Designing a nanobody against a Zitchvirus minor tail protein

The target was a minor tail protein from Zitchvirus, or possibly one domain of it. Its site combined strand residues, a loop aspartate and nearby helices.

Target sequence: MMTPVTADEIAAFRKAGRGSELWWHAEYGAVPVRDPLPVGAVYLMPWDRAWFDQWGGDWSAAADQINGLLLAQGLIDDPDEADEAERIEP

Starting nanobody: QVQLQESGGGLVQAGGSLKLSCTASGLLLLFNNIGWFRQIARKKREFVASINNQTGETNYLDSVKGRFIISRDDAKNTLYLQMNSLKPEDTAVYYCAADFSNPAILSEEDVKYWGQGTQVTVSS

Residues are numbered sequentially along each chain, not by an antibody scheme. All structures and binding effects here were computed, and however plausible, none was measured.

At the start, the binder's CDR1 leucines lay against target strand residues Leu44 and Met45 and helix residues Gln65, Ile66 and Leu69. Its CDR3 met target Met45, Pro46, Asp48, Ala50 and Trp51, while its framework reached Glu21, Tyr43 and Pro46. Each design was built on, and compared with, the current lead, initially this nanobody. All mutations are in the binder.

1. Leu27Ala + Ser101Tyr was predicted to be harmful, and the starting nanobody remained the lead. In CDR1, Leu27 had rested on target Leu44 and Leu69 and shared a backbone hydrogen bond with Leu44. In CDR3, Ser101 had touched target Ala50. The mutant could not be placed reliably on the target, so lost hydrophobic surface at 27 and crowding at 101 were both only possible explanations.

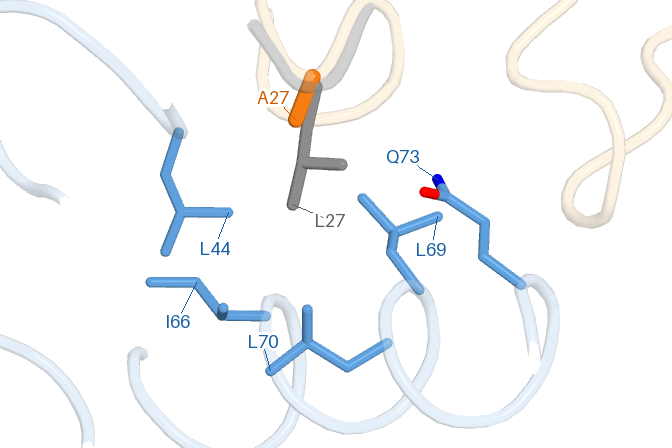
Leu27Ala is shown near target Leu44, Ile66 and Leu69, with the old side chain gray, the new one orange and target residues blue, as in all close-ups. Only one of the repeated predictions is pictured each time, with dashes for its possible hydrogen bonds; the text counts only contacts that most of the models share.

2. With Gly26Ser + Leu29Gly, both in CDR1, computed binding went up, and this became the current lead. Ser26 settled against target Tyr43, which glycine had only grazed. Gly29 gave up most of leucine's contact with target Leu69, but binder Leu30 now reached target Leu44, suggesting that the loop had reseated. The gain came despite binder Val2 and Ser25 losing contacts with target Tyr43, and binder Tyr113 its hydrogen bond to target Asp48.

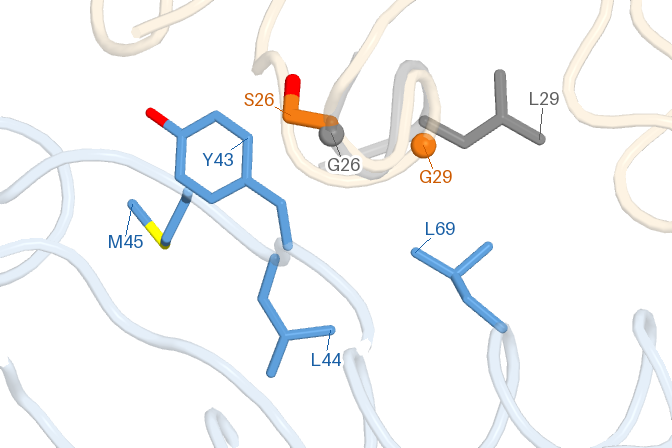
Gly26Ser + Leu29Gly is shown with target Tyr43, Leu44, Met45 and Leu69.

3. Leu27Ala + Gly29Ala sent computed binding sharply down and was discarded. Once more, a design with alanine at 27 had no dependable binding position. A methyl group probably could not span target Leu44 and Leu69 as leucine did, although the change at Gly29, which had lain lightly against target Gln65 and Leu69, may also have cost something.

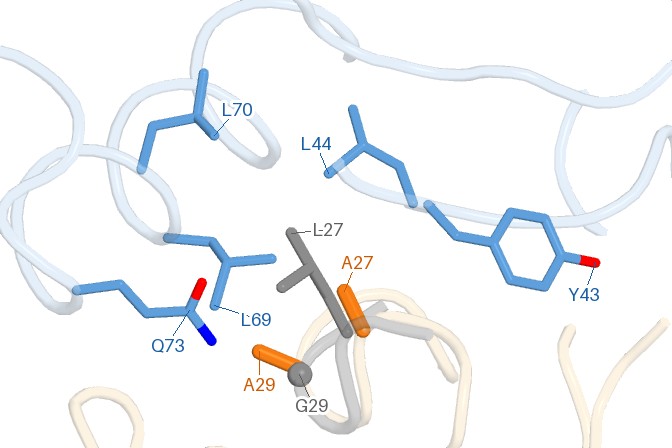
Leu27Ala + Gly29Ala is shown with target Tyr43, Leu44 and Leu69.

4. Ser26Gly + Gln54Asn was predicted to be helpful and became the current lead. Restoring glycine loosened position 26 from target Tyr43, while binder Ser25 regained that contact. In CDR2, Asn54 kept the hydrogen bond that the binder's glutamine had made to the target's own Gln54. A shorter amide has less freedom to lose on binding, but the contacts did not clearly explain the gain.

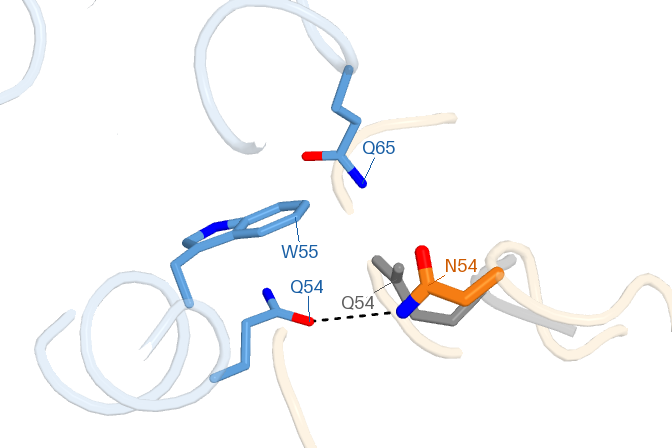
Gln54Asn is shown with target Gln54, Trp55 and Gln65.

5. Computed binding went down with Gly26Met + Asn32Tyr, so the lead stood. Met26 reached target Tyr43 and Met45, while binder Ser25 lost its hold on Tyr43. Tyr32, also in CDR1, made no lasting contact where asparagine had brushed target Gln54. Added bulk at these positions brought no net benefit.

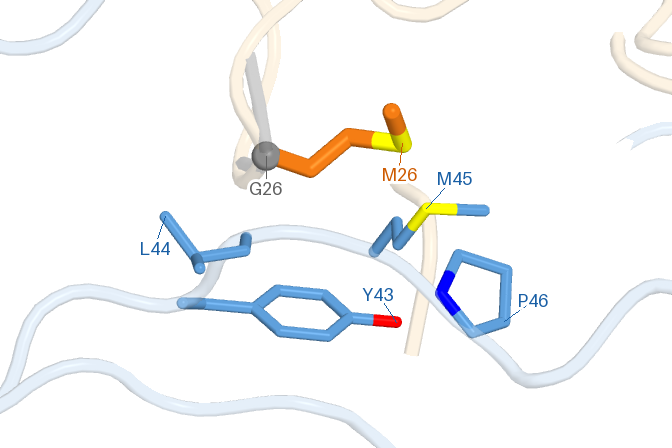
Gly26Met is shown with target Tyr43, Leu44, Met45 and Pro46.

6. Phe100Leu + Lys112Met, both in CDR3, was predicted to be very harmful and was dropped. Phe100 had covered target Met45, Pro46, Asp48 and Trp51, whereas leucine reached only Pro46 and Asp48. Neutral methionine could not keep lysine's salt bridge to Asp48. Either loss could have explained the fall, which a new hydrogen bond from binder Asn32 to target Gln54 did not offset.

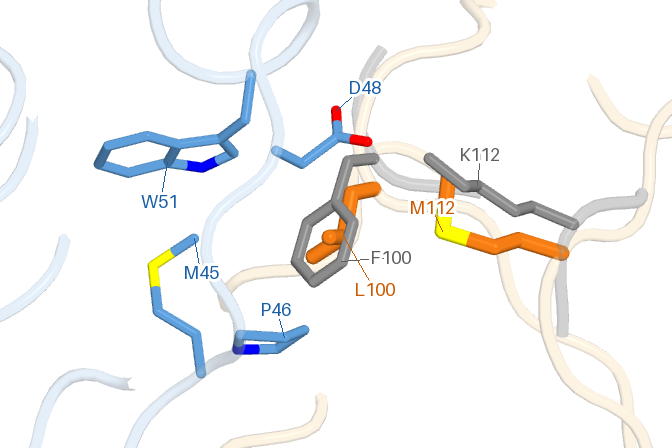
Phe100Leu + Lys112Met is shown with target Met45, Pro46, Asp48 and Trp51.

7. Ser101Asn + Lys112Arg lowered computed binding and was not kept. Asn101 still touched target Ala50, and arginine preserved the salt bridge to target Asp48. Binder Val2 and Tyr113 even recovered their hydrogen bonds, but binder Leu30 slipped off target Leu44. That hydrophobic contact may have been worth more than the polar gains.

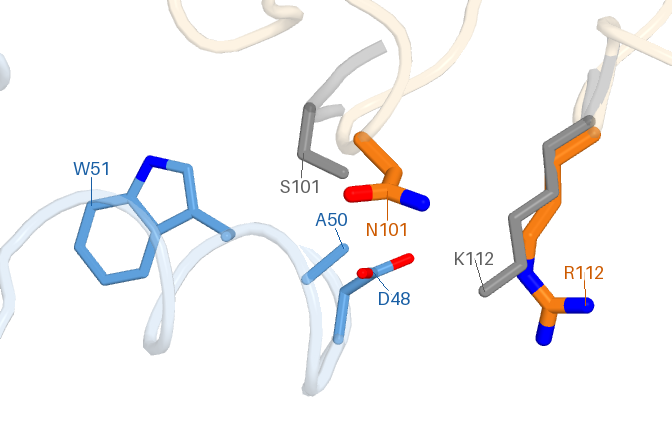
Ser101Asn + Lys112Arg is shown with target Asp48, Ala50 and Trp51.

8. For Leu30Phe + Phe100Asn, computed binding went far down, leaving the lead unchanged. Leu30 had nestled among target Leu44, Met45, Gln65, Ile66 and Leu69, and Phe100 had covered the adjoining patch around Trp51. No convincing complex emerged. A rigid ring may have fitted the first surface badly, and a small amide was probably a poor cover for the second.

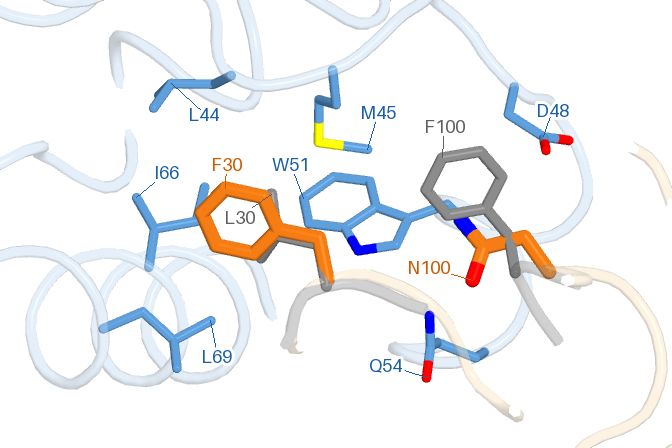
Leu30Phe + Phe100Asn is shown with target Leu44, Met45, Trp51, Ile66 and Leu69.

9. Asn32Ser + Pro103Gly raised computed binding and became the current lead. Ser32 only brushed target Gln54, as asparagine had, and position 103 in CDR3 stayed clear of the target. The contacts did not explain the improvement, though replacing proline with flexible glycine might have eased the loop's shape.

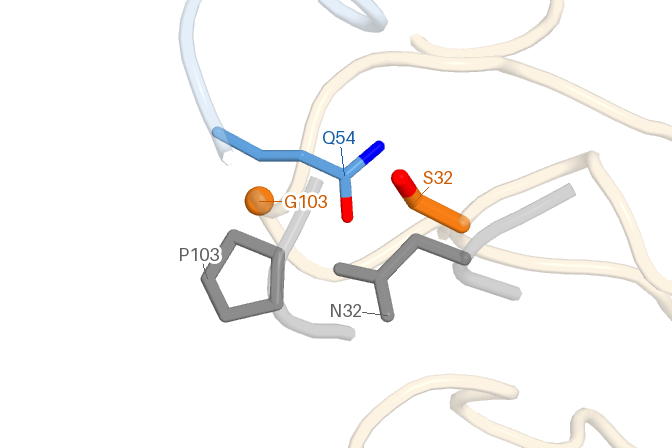
Asn32Ser + Pro103Gly is shown with target Gln54.

10. Gly29Asn + Ser32Asn was predicted to be strongly harmful and was set aside. Asn29 leaned on target Leu69, and Asn32 hydrogen-bonded to target Gln54. Binder Asp74, in the framework, left Leu69 for target Gln73, which binder Leu27 now also touched. The added contacts may have come at the price of shifting the binder along the helix and pressing a polar amide against a leucine.

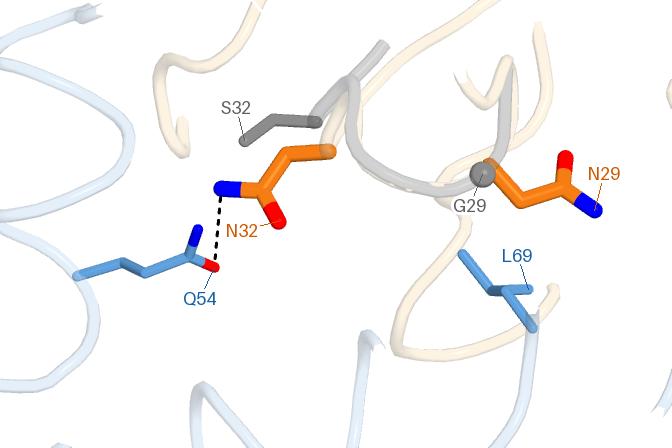
Gly29Asn + Ser32Asn is shown with target Gln54 and Leu69.

11. With Gly29Ile + Tyr113Phe, computed binding dropped steeply, and the lead was retained. The nanobody docked differently: Ile29 found no stable partner, and Phe113 lay on target Tyr43, whereas the CDR3 tyrosine had skimmed target Pro46 and Asp48. Either the branched side chain at 29 or the missing hydroxyl at 113 could have disfavored the earlier arrangement.

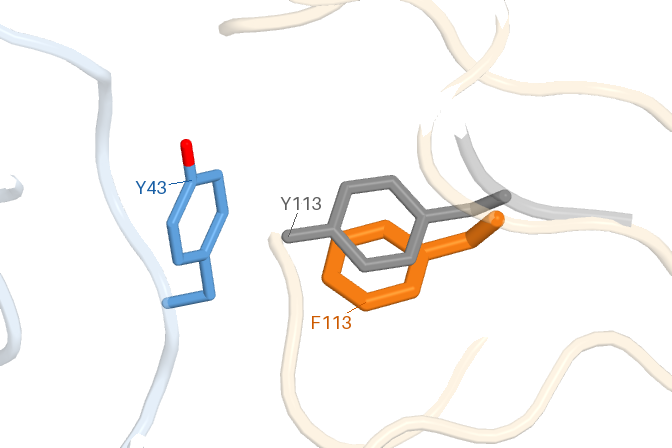
Tyr113Phe is shown with target Tyr43, with the old binder laid onto the new pose.

12. Gly26Ser + Asn54Arg was predicted to help and became the current lead. Ser26 again took over the contact with target Tyr43 from binder Ser25. Arg54 lay against target Gln54 instead of hydrogen-bonding to it, and its charge may have suited this acidic protein. Since moves both to and from serine at 26 had accompanied gains, position 54 was a plausible source, though it was never changed alone.

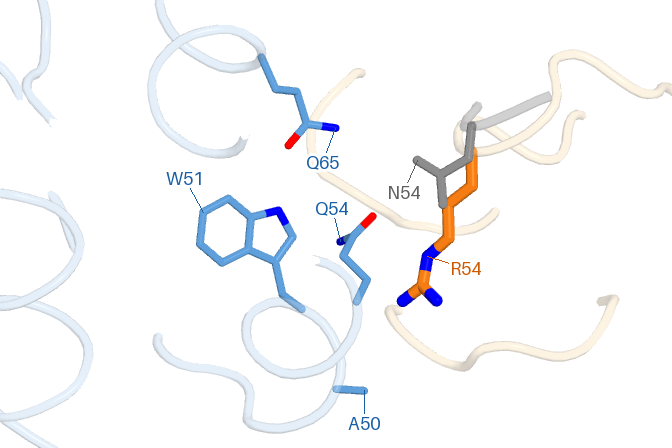
Asn54Arg is shown with target Ala50, Trp51, Gln54 and Gln65.

13. Computed binding fell with Leu27Ile + Leu30Asn, which was not carried forward. Ile27 kept leucine's contacts, including the backbone hydrogen bond. Asn30 still touched target Met45 and formed hydrogen bonds with target Leu44 and Trp51, but no longer lay against Gln65, Ile66 or Leu69. Polar bonds appeared to be a poor exchange for covering this largely hydrophobic surface.

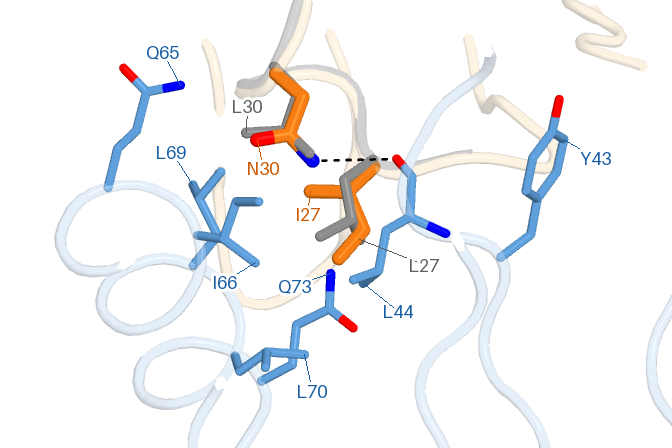
Leu27Ile + Leu30Asn is shown with target Leu44, Gln65, Ile66 and Leu69.

14. Ser26Gly + Leu30Ile was predicted to be harmful, and the lead held. Gly26 only grazed target Tyr43, although binder Val2 regained its backbone hydrogen bond there. Ile30 retained just Met45 from leucine's broad footprint on the target. Glycine at 26 had served in earlier leads, so the likelier cause was isoleucine, whose branch near the backbone gives it a different reach.

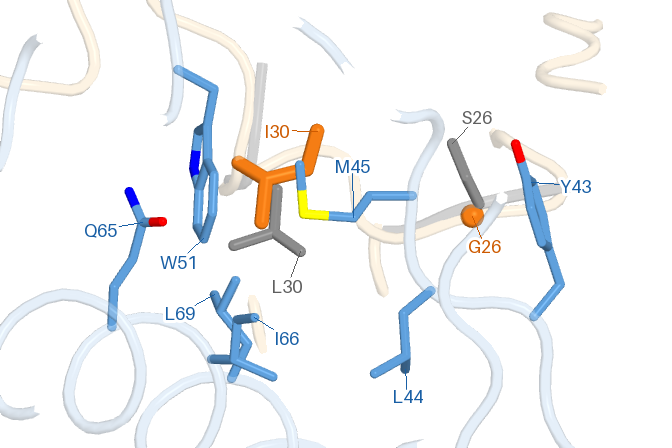
Ser26Gly + Leu30Ile is shown with target Tyr43, Leu44, Met45, Ile66 and Leu69.

15. Leu27Val + Phe100Thr took computed binding down and was discarded. Val27 preserved the contacts with target Leu44 and Leu69. Thr100 hydrogen-bonded to target Asp48 but abandoned Met45, Pro46 and Trp51. As in design 6, the decline coincided with losing the ring that had spanned this patch.

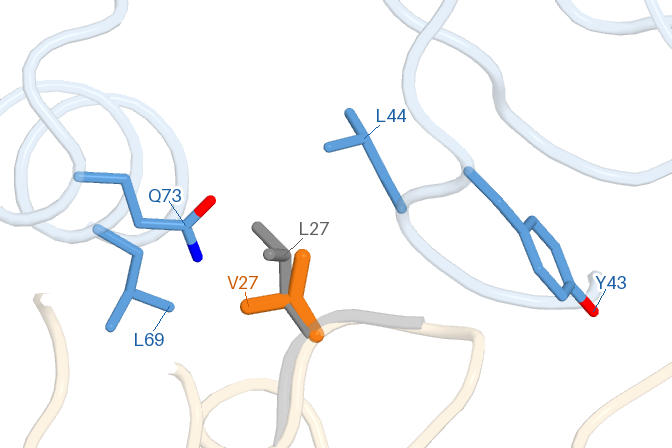
Leu27Val is shown with target Tyr43, Leu44, Leu69 and Gln73.

16. Ser26Asn + Gly29Phe was predicted to be severely harmful and was not adopted. Ser26 had rested on target Tyr43 and Gly29 beside target Gln65 and Leu69, but the mutant's placement was too uncertain to assign contacts. Every design replacing Gly29 had fared much worse, always alongside another mutation. Glycine's backbone freedom may have mattered more than space, since the starting leucine had been accommodated.

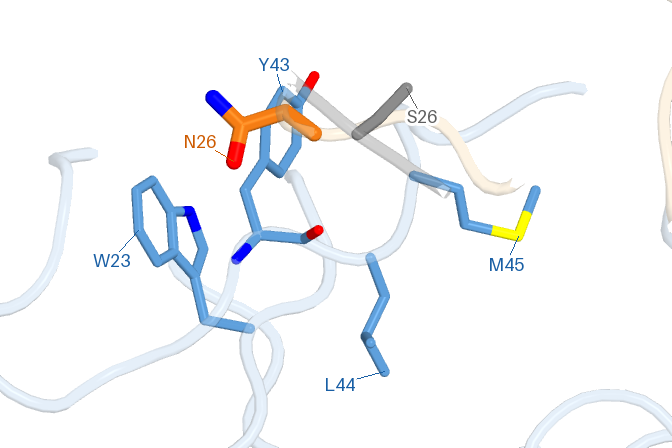
Ser26Asn is shown with target Trp23, Tyr43, Leu44 and Met45, with the variant laid onto the earlier design's pose.

Design 12 was the best overall, with a confidently modelled interface and far better predicted binding than the start. It carried Gly26Ser + Leu29Gly + Asn32Ser + Gln54Arg + Pro103Gly.

Final nanobody: QVQLQESGGGLVQAGGSLKLSCTASSLLGLFSNIGWFRQIARKKREFVASINNRTGETNYLDSVKGRFIISRDDAKNTLYLQMNSLKPEDTAVYYCAADFSNGAILSEEDVKYWGQGTQVTVSS

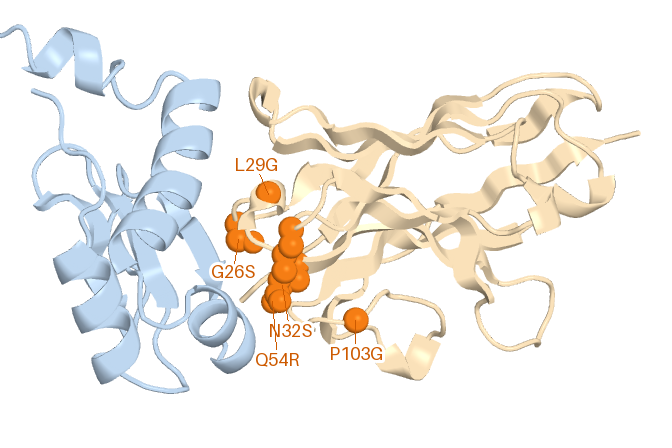
The whole final complex is shown with the target pale blue, the binder pale orange and side chains that differ from the start as orange spheres.

For this target, the predictions favored a hydrophobic core of binder Leu27, Leu30 and Phe100. Position 27 called for an aliphatic side chain larger than alanine over target Leu44 and Leu69, with its backbone bonded to Leu44. Position 30 was best served by leucine between strand and helix, and position 100 by an aromatic ring across target Met45, Pro46 and Trp51. Around this core, they favored binder Lys112 opposite target Asp48, serine or glycine at 26, glycine at 29, and arginine at 54 paired with Ser26. Ser32 and Gly103 were favored together, for unclear reasons.

The predictions argued against shrinking the core side chains, trading their coverage for hydrogen bonds, or adding bulk at 26 and 29. Because mutations came in pairs, these preferences remain inferences, strongest where the same pattern recurred.